# Mutational analysis of a nanobody designed against an Oceanithermus DUF72 protein

The starting design was a 112-residue nanobody modelled against a DUF72 domain-containing protein from Oceanithermus, with its three binding loops (CDR1 to CDR3) and part of its framework resting on a surface of helices and loops. All structures and binding effects described here were computed, and none was measured in a laboratory.

Target sequence: MELYLGTGGFSYPYWKGVFYPPGLKPSDYLWHYARHFNAVEVNASFYHVPTARTFAGMLERSGGRVRFAVKVHRSVTHARDATDGVYARLFEATRPLAEAGVLGPFVAQFPYGFHRTPKNRRYLLEVARRFEGHTLAVELRHDSWARDPVWNAFRELGLVWVSADYPPLAGLPQSGLVATAPVAYLRLMGRNAAKWWDHEEREERYDYLYTPEELRPYVRALAERAGELREAWVVFHNTPRGQALVNLGTFKDLLEELGLEAAIVPPRPG

Starting nanobody sequence: EVQLVESGGGLVQAGGSLRLSCVASGIDIKRGILAWYRQPPGNERDWVATILHRSTFLADSVKGRFTVSRDNAKNTLYLQMNSLEPEDTATYYCWDNIQRIWGQGTLVTVSS

Backbone model:
């Protein structure tokens, strides 16, 4: 089992004096990040699909040390009116990463309002078909999806179920780590129940610091599945104030306690 | 609830050494993002060093001379300052980036 540990995004000005030296230019953030982490989920692609030149630049700045998960554009998951051109642009843009062997899963995160209905099931199957030949991780935020028949369908289709950690609120899945493919994908959103739905700024939703006790069940679940997984992604989204960076360290410490530190792929080369 | 108390400042000759301590209460420093800042007389606070998990980061002006570390059993952050220069004269502050709390500061004066 290969472990990929990282954050959702890396270009945060509020990491200055925390993770980035104050004099470090934003254009050098990924270079710096790549010295400490082997994975990142690119979330900017949700709003605008970057060009192949942009992804090639990320490959260059990271020195090939980082694998990149890529979030699927919102027209696929949220508006659900994506054209063939959106899919073609996404695959064309990420080709430099694929050719270099550093392209991770595509991550299709559906909104809370996307419930398990016959129409939405058919739509999800069409999205899965569009990603044939690629690794597609799917995050479904309504608990109507978090059921054995859905996980079995994911196994049949070779889809990665995104195991997302949410606050314990009605309607949100609380399934823990669920493996539906040789790739597992864990997204740690933070457990800020007070601000998940009711916030003035979107960042407040993710303003949370996990304890070791909250993370330990995920580390144990990975240990139990180490023989059946080819790779696992652990992506922290609780980025406000640098909390995701601390929790990456906590997660690594817990892996070491279980003798799993050797599974963490060193930043390439090295 | 969270408190940071610096100590170890004083008067030292150029070329000398000091170790500053920052004792934390109300937080487990192993899980924190702890930093040292310094404020030279009449100037703004400047970043000196950060410790985050097992990684340390230092300002260019102090690289090779200063080391940041922690003792988890004592819940204490340290700044080891070697080869001190008169421009290192400042009040040194401990900072918790998660709680956004400053300590009271400790004065370091480096005489020529």
């Amino acid at each position: 089992m290969e472990l990929y540990l990282g954050t959702g995004g890396f270009s945060y000005p509020y990491w200055k004096g925390v993770f980035y030296p104050p004099g470090l230019k934003p254009s050098d953030y990924l270079w710096h990040y790549a010295r400490h982490f082997n994975a990142v989920e690119v979330n900017a692609s949700f709003y605008h699909v970057p060009t192949a030149r942009t992804f090639a630049g990320m490959l260059e700045r990271s020195g090939g040390r980082v694998r990149f998960a890529v979030k699927v554009h919102r027209s696929v998951t949220h508006a659900r009116d994506a054209t063939d051109g959106v899919y073609a642009r996404l695959f064309e843009a990420t080709r430099p990463l694929a050719e270099a062997g550093v392209l991770g899963p595509f991550v299709a995160q559906f909104p809370y309002g996307f419930h398990r209905t016959p129409k939405n099931r058919r739509y999800l199957l069409e999205v899965a078909r569009r990603f044939e030949g690629h690794t597609l991780a799917v995050e479904l935020r309504h608990d109507s999806w978090a059921r054995d028949p859905v996980w079995n369908a994911f196994r049949e289709l070779g889809l990665v179920w995104v195991s997302a950690d949410y606050p314990p609120l009605a309607g949100l899945p609380q399934s823990g780590l669920v493996a539906t493919a040789p790739v597992a994908y864990l997204r740690l959103m933070g457990r800020n129940a007070a601000k998940w739905w009711d916030h003035e700024e979107r960042e407040e939703r993710y303003d949370y610091l996990y304890t070791p006790e909250e993370l330990r069940p995920y580390v144990r679940a990975l240990a139990e599945r180490a023989g059946e997984l080819r790779e696992a992604w652990v992506v922290f989204h609780n980025t406000p104030r640098g909390q995701a960076l601390v929790n990456l360290g906590t997660f690594k410490d817990l892996l070491e306690e279980l003798g799993l530190e050797a599974a963490i792929v060193p930043p390439r080369p090295g | 609830e969270v408190q940071l108390v610096e100590s170890g400042g004083g008067l030292v000759q150029a070329g000398g050494s000091l170790r500053l301590s920052c004792v934390a209460s109300g937080i487990d420093i192993k899980r924190g993002i702890l930093a040292w800042y310094r404020q030279p007389p009449g100037n703004e606070r400047d970043w000196v060093a950060t410790i985050l998990h097992r990684s340390t980061f230092l300002a260019d002006s102090v690289k090779g001379r200063f080391t940041v570390s922690r003792d988890n059993a004592k819940n204490t952050l340290y700044l080891q300052m070697n080869s001190l220069e008169p421009e290192d004269t400042a009040t040194y502050y401990c900072w918790d980036n998660i709680q956004r709390i400053w300590g009271q500061g400790t004065l370091v004066t480096v005489s020529s």

Residues are numbered sequentially along each chain, not by an antibody scheme. The target's Val18, in a loop, lay among the nanobody's Ile33, Thr50, Leu52 and Asn97. In CDR2, Phe57 rested against the target's Phe19, His32 and His36, while His53 and Arg54 made polar contacts with the helix bearing Asp253 and Glu256. CDR3 hydrogen-bonded to the target's Arg241, and framework Trp47 covered the target's Pro21 and Pro22.

Every mutation was made in the nanobody. Each mutant was built from and compared with the baseline, the best design up to that point, which was initially the starting design.

## 1. Leu52 to Met

Changing Leu52 to Met in CDR2 was predicted to diminish binding greatly. Leucine had bridged the target's loop residue Val18 and helix residue Leu245. Methionine kept Leu245 but exchanged Val18 for Val246. Both side chains are hydrophobic, so shape was the likelier problem, with the longer, unbranched chain fitting less well. The baseline was unchanged.

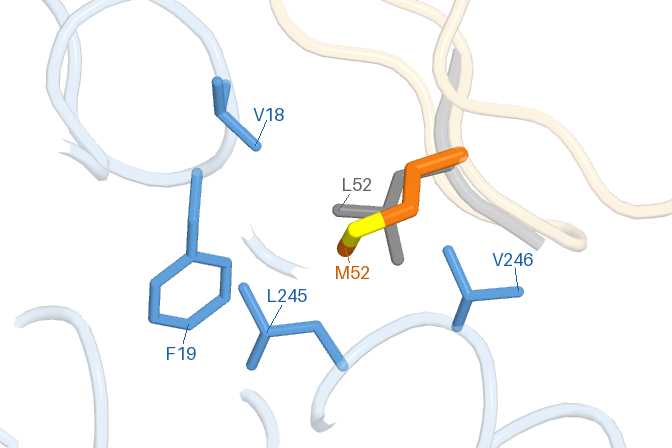
Leu52 to Met beside the target's Val18, Leu245 and Val246, with the old side chain in gray, the new one in orange and target residues in blue. Throughout, dashed lines are the polar contacts of just the one model drawn; only those that persist from model to model count as bonds in the text.

## 2. Arg31 to Lys, Gly32 to Trp, Phe57 to Val and Asn97 to Met

This mutant combined Arg31 to Lys, Gly32 to Trp, Phe57 to Val and Asn97 to Met, and its predicted binding was sharply diminished. It could not be placed reliably on the target, leaving its contacts unknown. Valine might have been too small to span the target's Phe19, His32 and His36, and methionine lacks the amide with which Asn97 bonded to the backbone of the target's Arg241. No single cause could be identified, and the mutant was discarded.

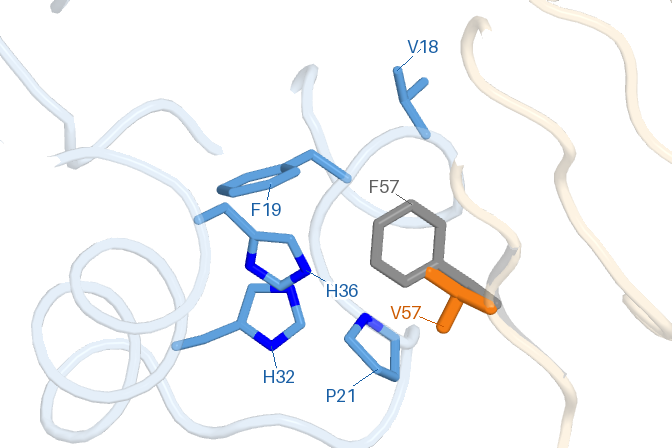
Phe57 to Val, laid onto the baseline's pose, near the target's Phe19, His32 and His36.

## 3. Leu52 to Val

Replacing Leu52 with Val left predicted binding about the same. Like leucine, valine touched the target's Val18 and Leu245, suggesting that a shorter branched side chain was enough for this hydrophobic patch. Elsewhere, the nanobody's Arg31 shifted from the target's Pro212 to Leu209. The baseline retained Leu52.

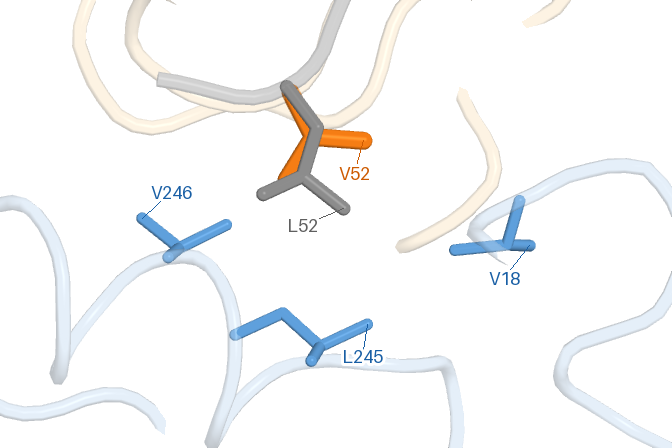
Leu52 to Val with the target's Val18, Leu245 and Val246.

## 4. Gly32 to Met, Ile33 to Trp, Leu52 to Thr and Asn97 to His

Together, Gly32 to Met, Ile33 to Trp, Leu52 to Thr and Asn97 to His were predicted to diminish binding severely. No dependable model of the complex emerged. The original residues at 33, 52 and 97 had all touched the target's Val18, so added bulk or polarity could have disrupted that cluster, although the effects could not be separated. None of the mutations was kept.

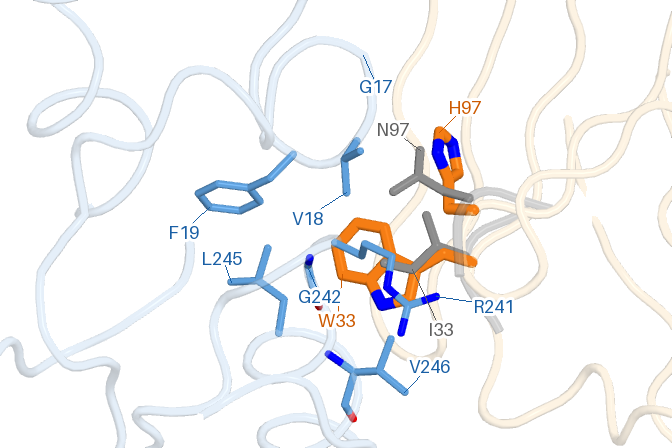
Ile33 to Trp and Asn97 to His, superimposed on the baseline's pose, with the target's Val18, Arg241, Gly242 and Val246.

## 5. Gly32 to Pro

Proline in place of Gly32, in CDR1, had little effect on predicted binding. Glycine had only grazed the target's Val246, whereas the proline ring settled against it. However, the nanobody's Arg31 lost the target's Pro212, and its Ile98 lost the target's Leu209, which may have offset the gain. The baseline stood.

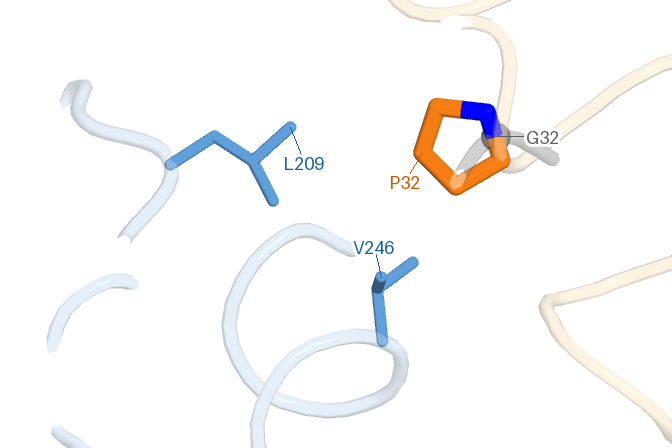
Gly32 to Pro near the target's Leu209 and Val246.

## 6. Lys30 to Asn

The CDR1 mutation Lys30 to Asn was predicted to leave binding essentially unchanged. Lysine had scarcely reached the target's Asp253, and asparagine made no consistent contact, so the positive charge appeared to contribute little. The nanobody's Arg31 again moved from the target's Pro212 to Leu209. The baseline kept Lys30.

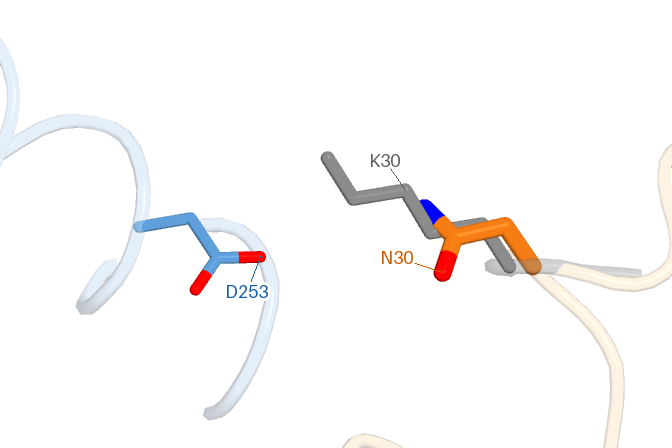
Lys30 to Asn and the target's Asp253.

## 7. Ile33 to Gln and Arg54 to Gln

Pairing Ile33 to Gln with Arg54 to Gln was predicted to diminish binding by a wide margin. The mutant's position on the target was uncertain. Ile33 had nestled against the target's Val18, Gly242 and Val246, a nonpolar setting that would offer an amide little. Arg54 had formed salt bridges with the target's Asp253 and Glu256, which neutral glutamine cannot do. Either change could have been responsible, and both were dropped.

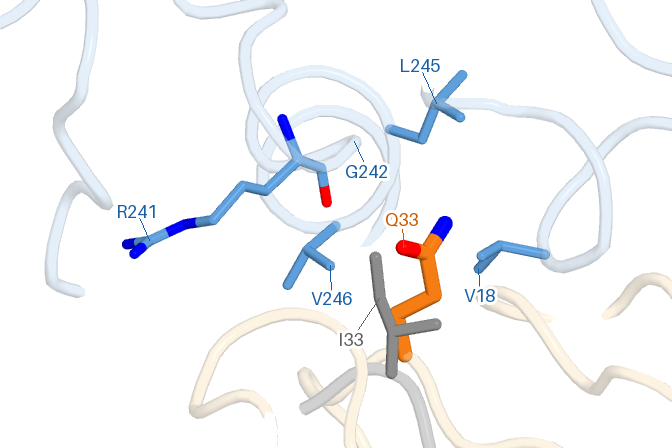
Ile33 to Gln among the target's Val18, Gly242 and Val246.

## 8. Arg31 to Lys and Phe57 to Gly

With Arg31 changed to Lys and Phe57 to Gly, predicted binding was strongly diminished. Lysine preserved arginine's contact with the target's Pro212, but glycine retained none of the ring's packing against the target's Phe19, His32 and His36. Uncovering this aromatic patch was the more plausible cause, though neither mutation was tested alone. The baseline was retained.

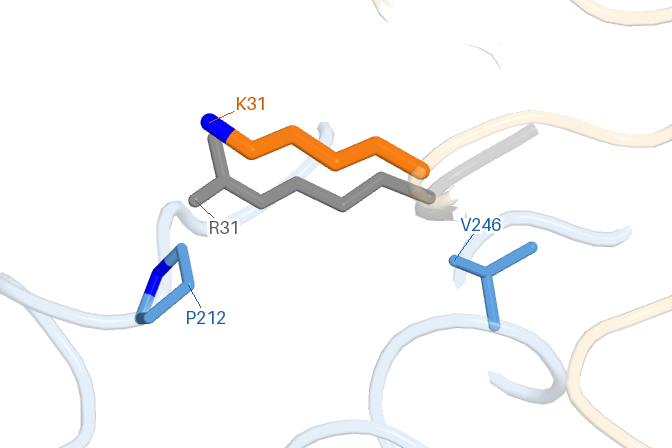
Arg31 to Lys beside the target's Pro212 and Val246.

## 9. Gly32 to Ser

Mutating Gly32 to Ser was predicted to boost binding. Serine, like glycine, only brushed the target's Val246. Elsewhere, the nanobody's Leu52 gained the target's Phe19, and its Ile98 lost the target's Leu209. These contacts did not clearly explain the gain. Serine restricts the backbone more than glycine does and may have favored a useful CDR1 shape, although the still more rigid proline had not helped. This mutant became the baseline.

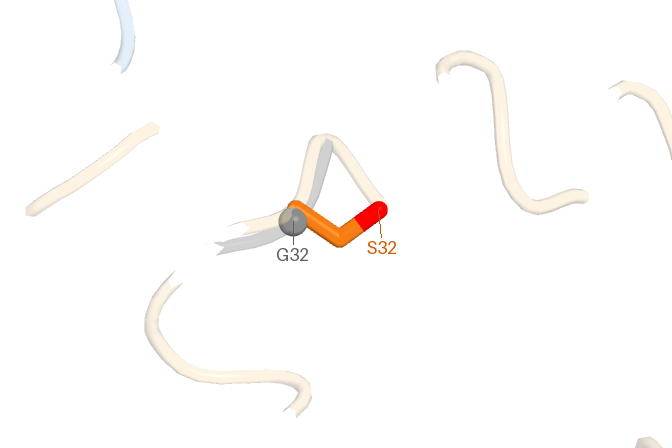
Gly32 to Ser, with no target residue close enough to be drawn.

## 10. Leu52 to Asp, Phe57 to Leu, Asn97 to Ser and Ile98 to Val

A mutant carrying Leu52 to Asp, Phe57 to Leu, Asn97 to Ser and Ile98 to Val was predicted to have greatly diminished binding. Its binding geometry could not be established. In the baseline, Leu52 lay against the target's Phe19, Leu245 and Val246, where burying a carboxylate would probably be costly. The other mutations removed an aromatic ring and shortened the CDR3 side chains next to the target's Arg241, so they may also have contributed. The Ser32 baseline remained.

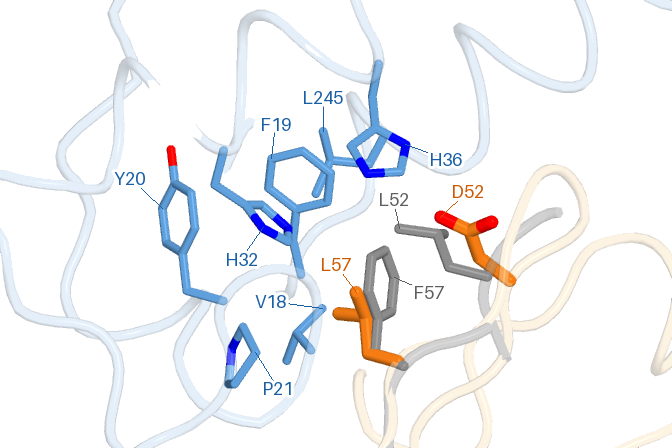
Phe57 to Leu and Leu52 to Asp, laid onto the baseline's pose, with the target's Phe19, His32, His36 and Leu245.

## 11. Leu52 to Phe

Substituting Phe for Leu52 was predicted to diminish binding substantially. The ring kept the target's Phe19 and Leu245 but lost Val246. The neighboring nanobody residue His53 also stopped packing against the target's Asp253 and touched Lys252 instead. Taken with the methionine and valine results, this suggested a site suited to compact, branched side chains, where a larger one could disturb CDR2. The mutation was not adopted.

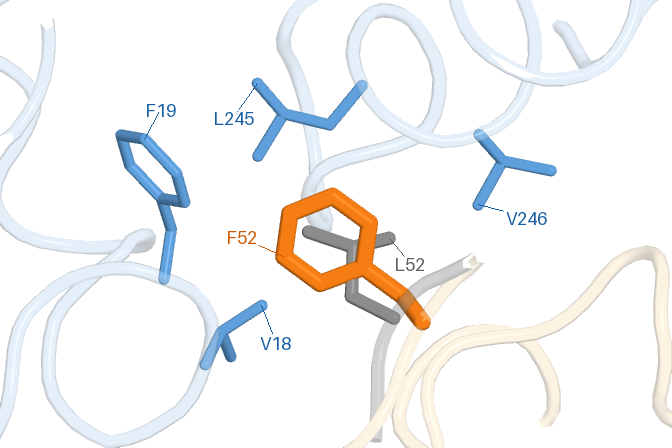
Leu52 to Phe with the target's Phe19, Leu245 and Val246.

## 12. Leu52 to Asp, Arg54 to Asn, Ser55 to Pro and Phe57 to Tyr

In CDR2, the combination of Leu52 to Asp, Arg54 to Asn, Ser55 to Pro and Phe57 to Tyr sharply diminished predicted binding. The modelling gave no trustworthy placement. The mutations put a charge at the hydrophobic position 52, removed the charge facing the target's Asp253 and Glu256, constrained the backbone near the target's His36 and added a hydroxyl to the ring at 57. Their individual effects were unresolved, and the baseline was kept.

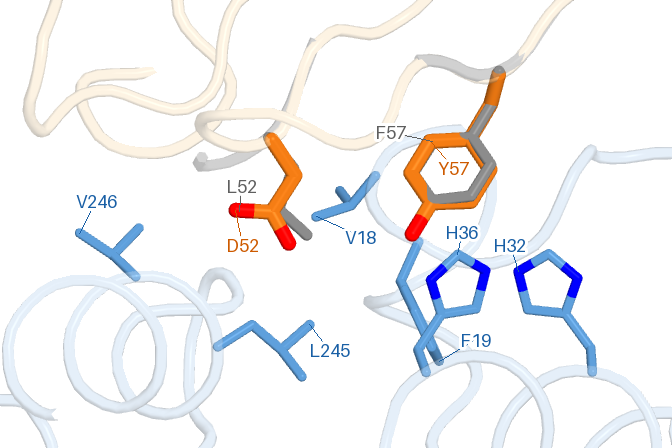
Leu52 to Asp and Phe57 to Tyr, superimposed on the baseline's pose, near the target's Phe19, His32, His36 and Leu245.

## 13. Arg31 to Met and Ile33 to Val

The CDR1 pair Arg31 to Met and Ile33 to Val was predicted to boost binding. In the baseline, Arg31 had hydrogen-bonded to the backbone of the target's Tyr210 and touched Thr211 and Pro212. Methionine kept only Pro212. Val33 held the target's Val18 but gave up Gly242 and Val246. The lost contacts did not account for the gain, though an uncharged side chain may have been easier to bury against proline. Neither mutation could be credited alone, and both entered the baseline.

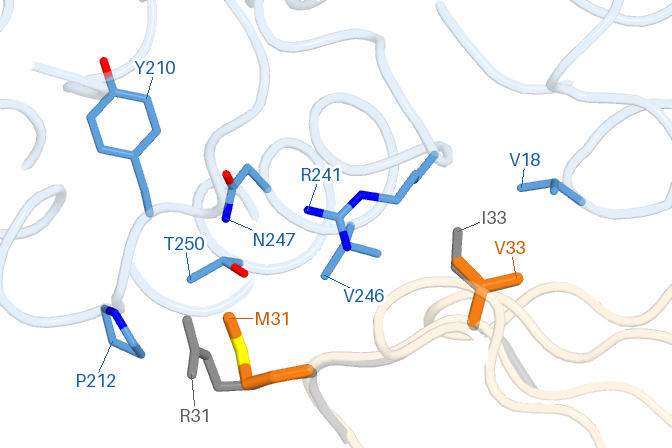
Arg31 to Met and Ile33 to Val with the target's Val18, Tyr210, Pro212 and Val246.

## 14. Leu52 to Val, Arg54 to Lys, Ser55 to Met and Leu58 to Tyr

Predicted binding was boosted when Leu52 to Val, Arg54 to Lys, Ser55 to Met and Leu58 to Tyr were combined in CDR2. Ser55 had hydrogen-bonded to the target's His36, whereas methionine lay across Phe19, His36 and Phe37, an aromatic surface well suited to its flexible, sulfur-containing chain. Val52 kept the target's Leu245 and Val246 but left Phe19. Lys54 only skimmed the target's Asp253 and Glu256, losing arginine's salt bridges, and position 58 made no lasting contact before or after.

Elsewhere, the nanobody's Met31 gained the target's Val246, Val33 gained Gly242, and Ile98 shifted its packing from Arg241 to Leu209. Met55 was a plausible source of the improvement, but no mutant isolated it. All four mutations were carried forward.

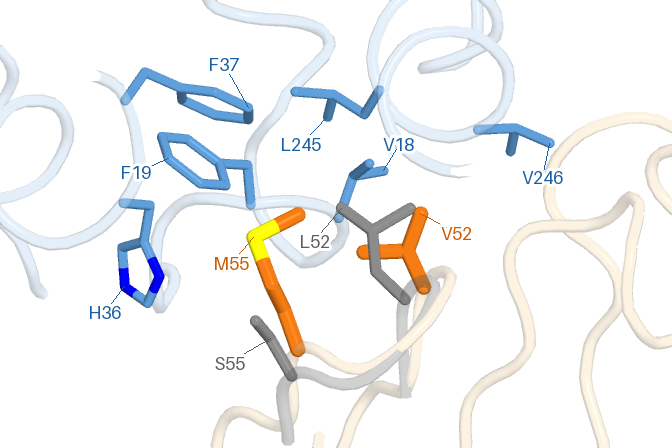
Leu52 to Val and Ser55 to Met with the target's Phe19, His36, Phe37, Leu245 and Val246.

## 15. Met31 to Ala, His53 to Arg, Asn97 to Ser and Ile98 to Leu

Introducing Met31 to Ala, His53 to Arg, Asn97 to Ser and Ile98 to Leu was predicted to diminish binding. Ala31 lost the target's Pro212 and only grazed Leu209 and Val246. Ser97 kept the hydrogen bond to the backbone of the target's Arg241 but lost Val18, and the nanobody's Val33 lost the target's Gly242. Leu98 preserved isoleucine's contacts and added packing against Arg241.

Arg53 retained histidine's hydrogen bond to the backbone of the target's Gly249 and formed a salt bridge with Asp253, as did the nanobody's Lys30. These ion pairs apparently did not make up for the lost packing, though the mutations were not tested separately. The baseline was unchanged.

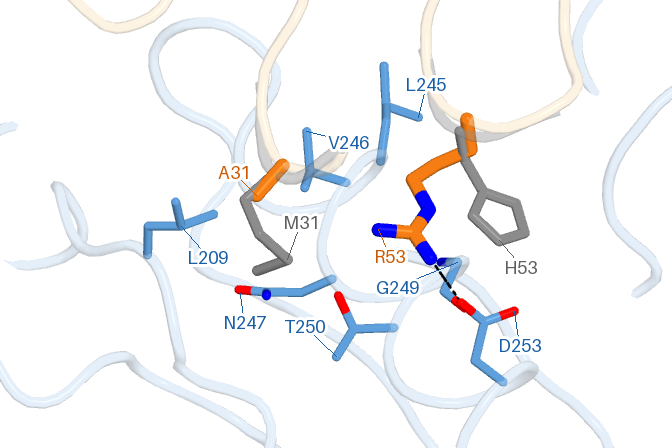
His53 to Arg and Met31 to Ala with the target's Leu209, Val246, Gly249 and Asp253.

## Best design

Mutant 14 was the best overall, with a confidently modelled interface and predicted binding far stronger than that of the starting design. It carried Met31, Ser32, Val33, Val52, Lys54, Met55 and Tyr58.

Final nanobody sequence: EVQLVESGGGLVQAGGSLRLSCVASGIDIKMSVLAWYRQPPGNERDWVATIVHKMTFYADSVKGRFTVSRDNAKNTLYLQMNSLEPEDTATYYCWDNIQRIWGQGTLVTVSS

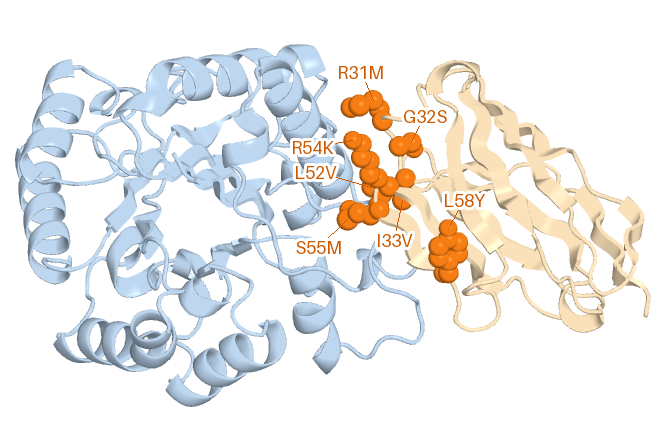
The whole final complex, with the target in pale blue, the nanobody in pale orange and side chains that differ from the start as orange spheres.

## What the predictions favored against this target

The predictions favored close hydrophobic packing over the target's Val18, Leu245 and Val246. The clearest evidence came from nanobody position 52, where Leu or Val fitted and Met or Phe did not. The best design also placed Val33 against the target's Val18 and Met31 against its Pro212 and Val246, with a small Ser32 between them. The target's aromatic patch of Phe19, His32, His36 and Phe37 was covered by the nanobody's Phe57 and Met55, although their individual contributions were not isolated.

Polar contacts in the best design ran from the nanobody's Thr50 to the target's Gly17 backbone, from His53 to Gly249 and Asp253, and from Asn97 and Ile98 to Arg241. Framework Trp47, never mutated, remained over the target's Pro21 and Pro22. Salt bridges seemed less important, since those of Arg54 were lost in an improved mutant and new ones appeared in a poorer one.

The predictions argued most directly against long or bulky side chains at position 52. On evidence from combined mutants only, they also discouraged polar or charged residues at 33 and 52, bulky ones at 32 and 33, and replacing Phe57.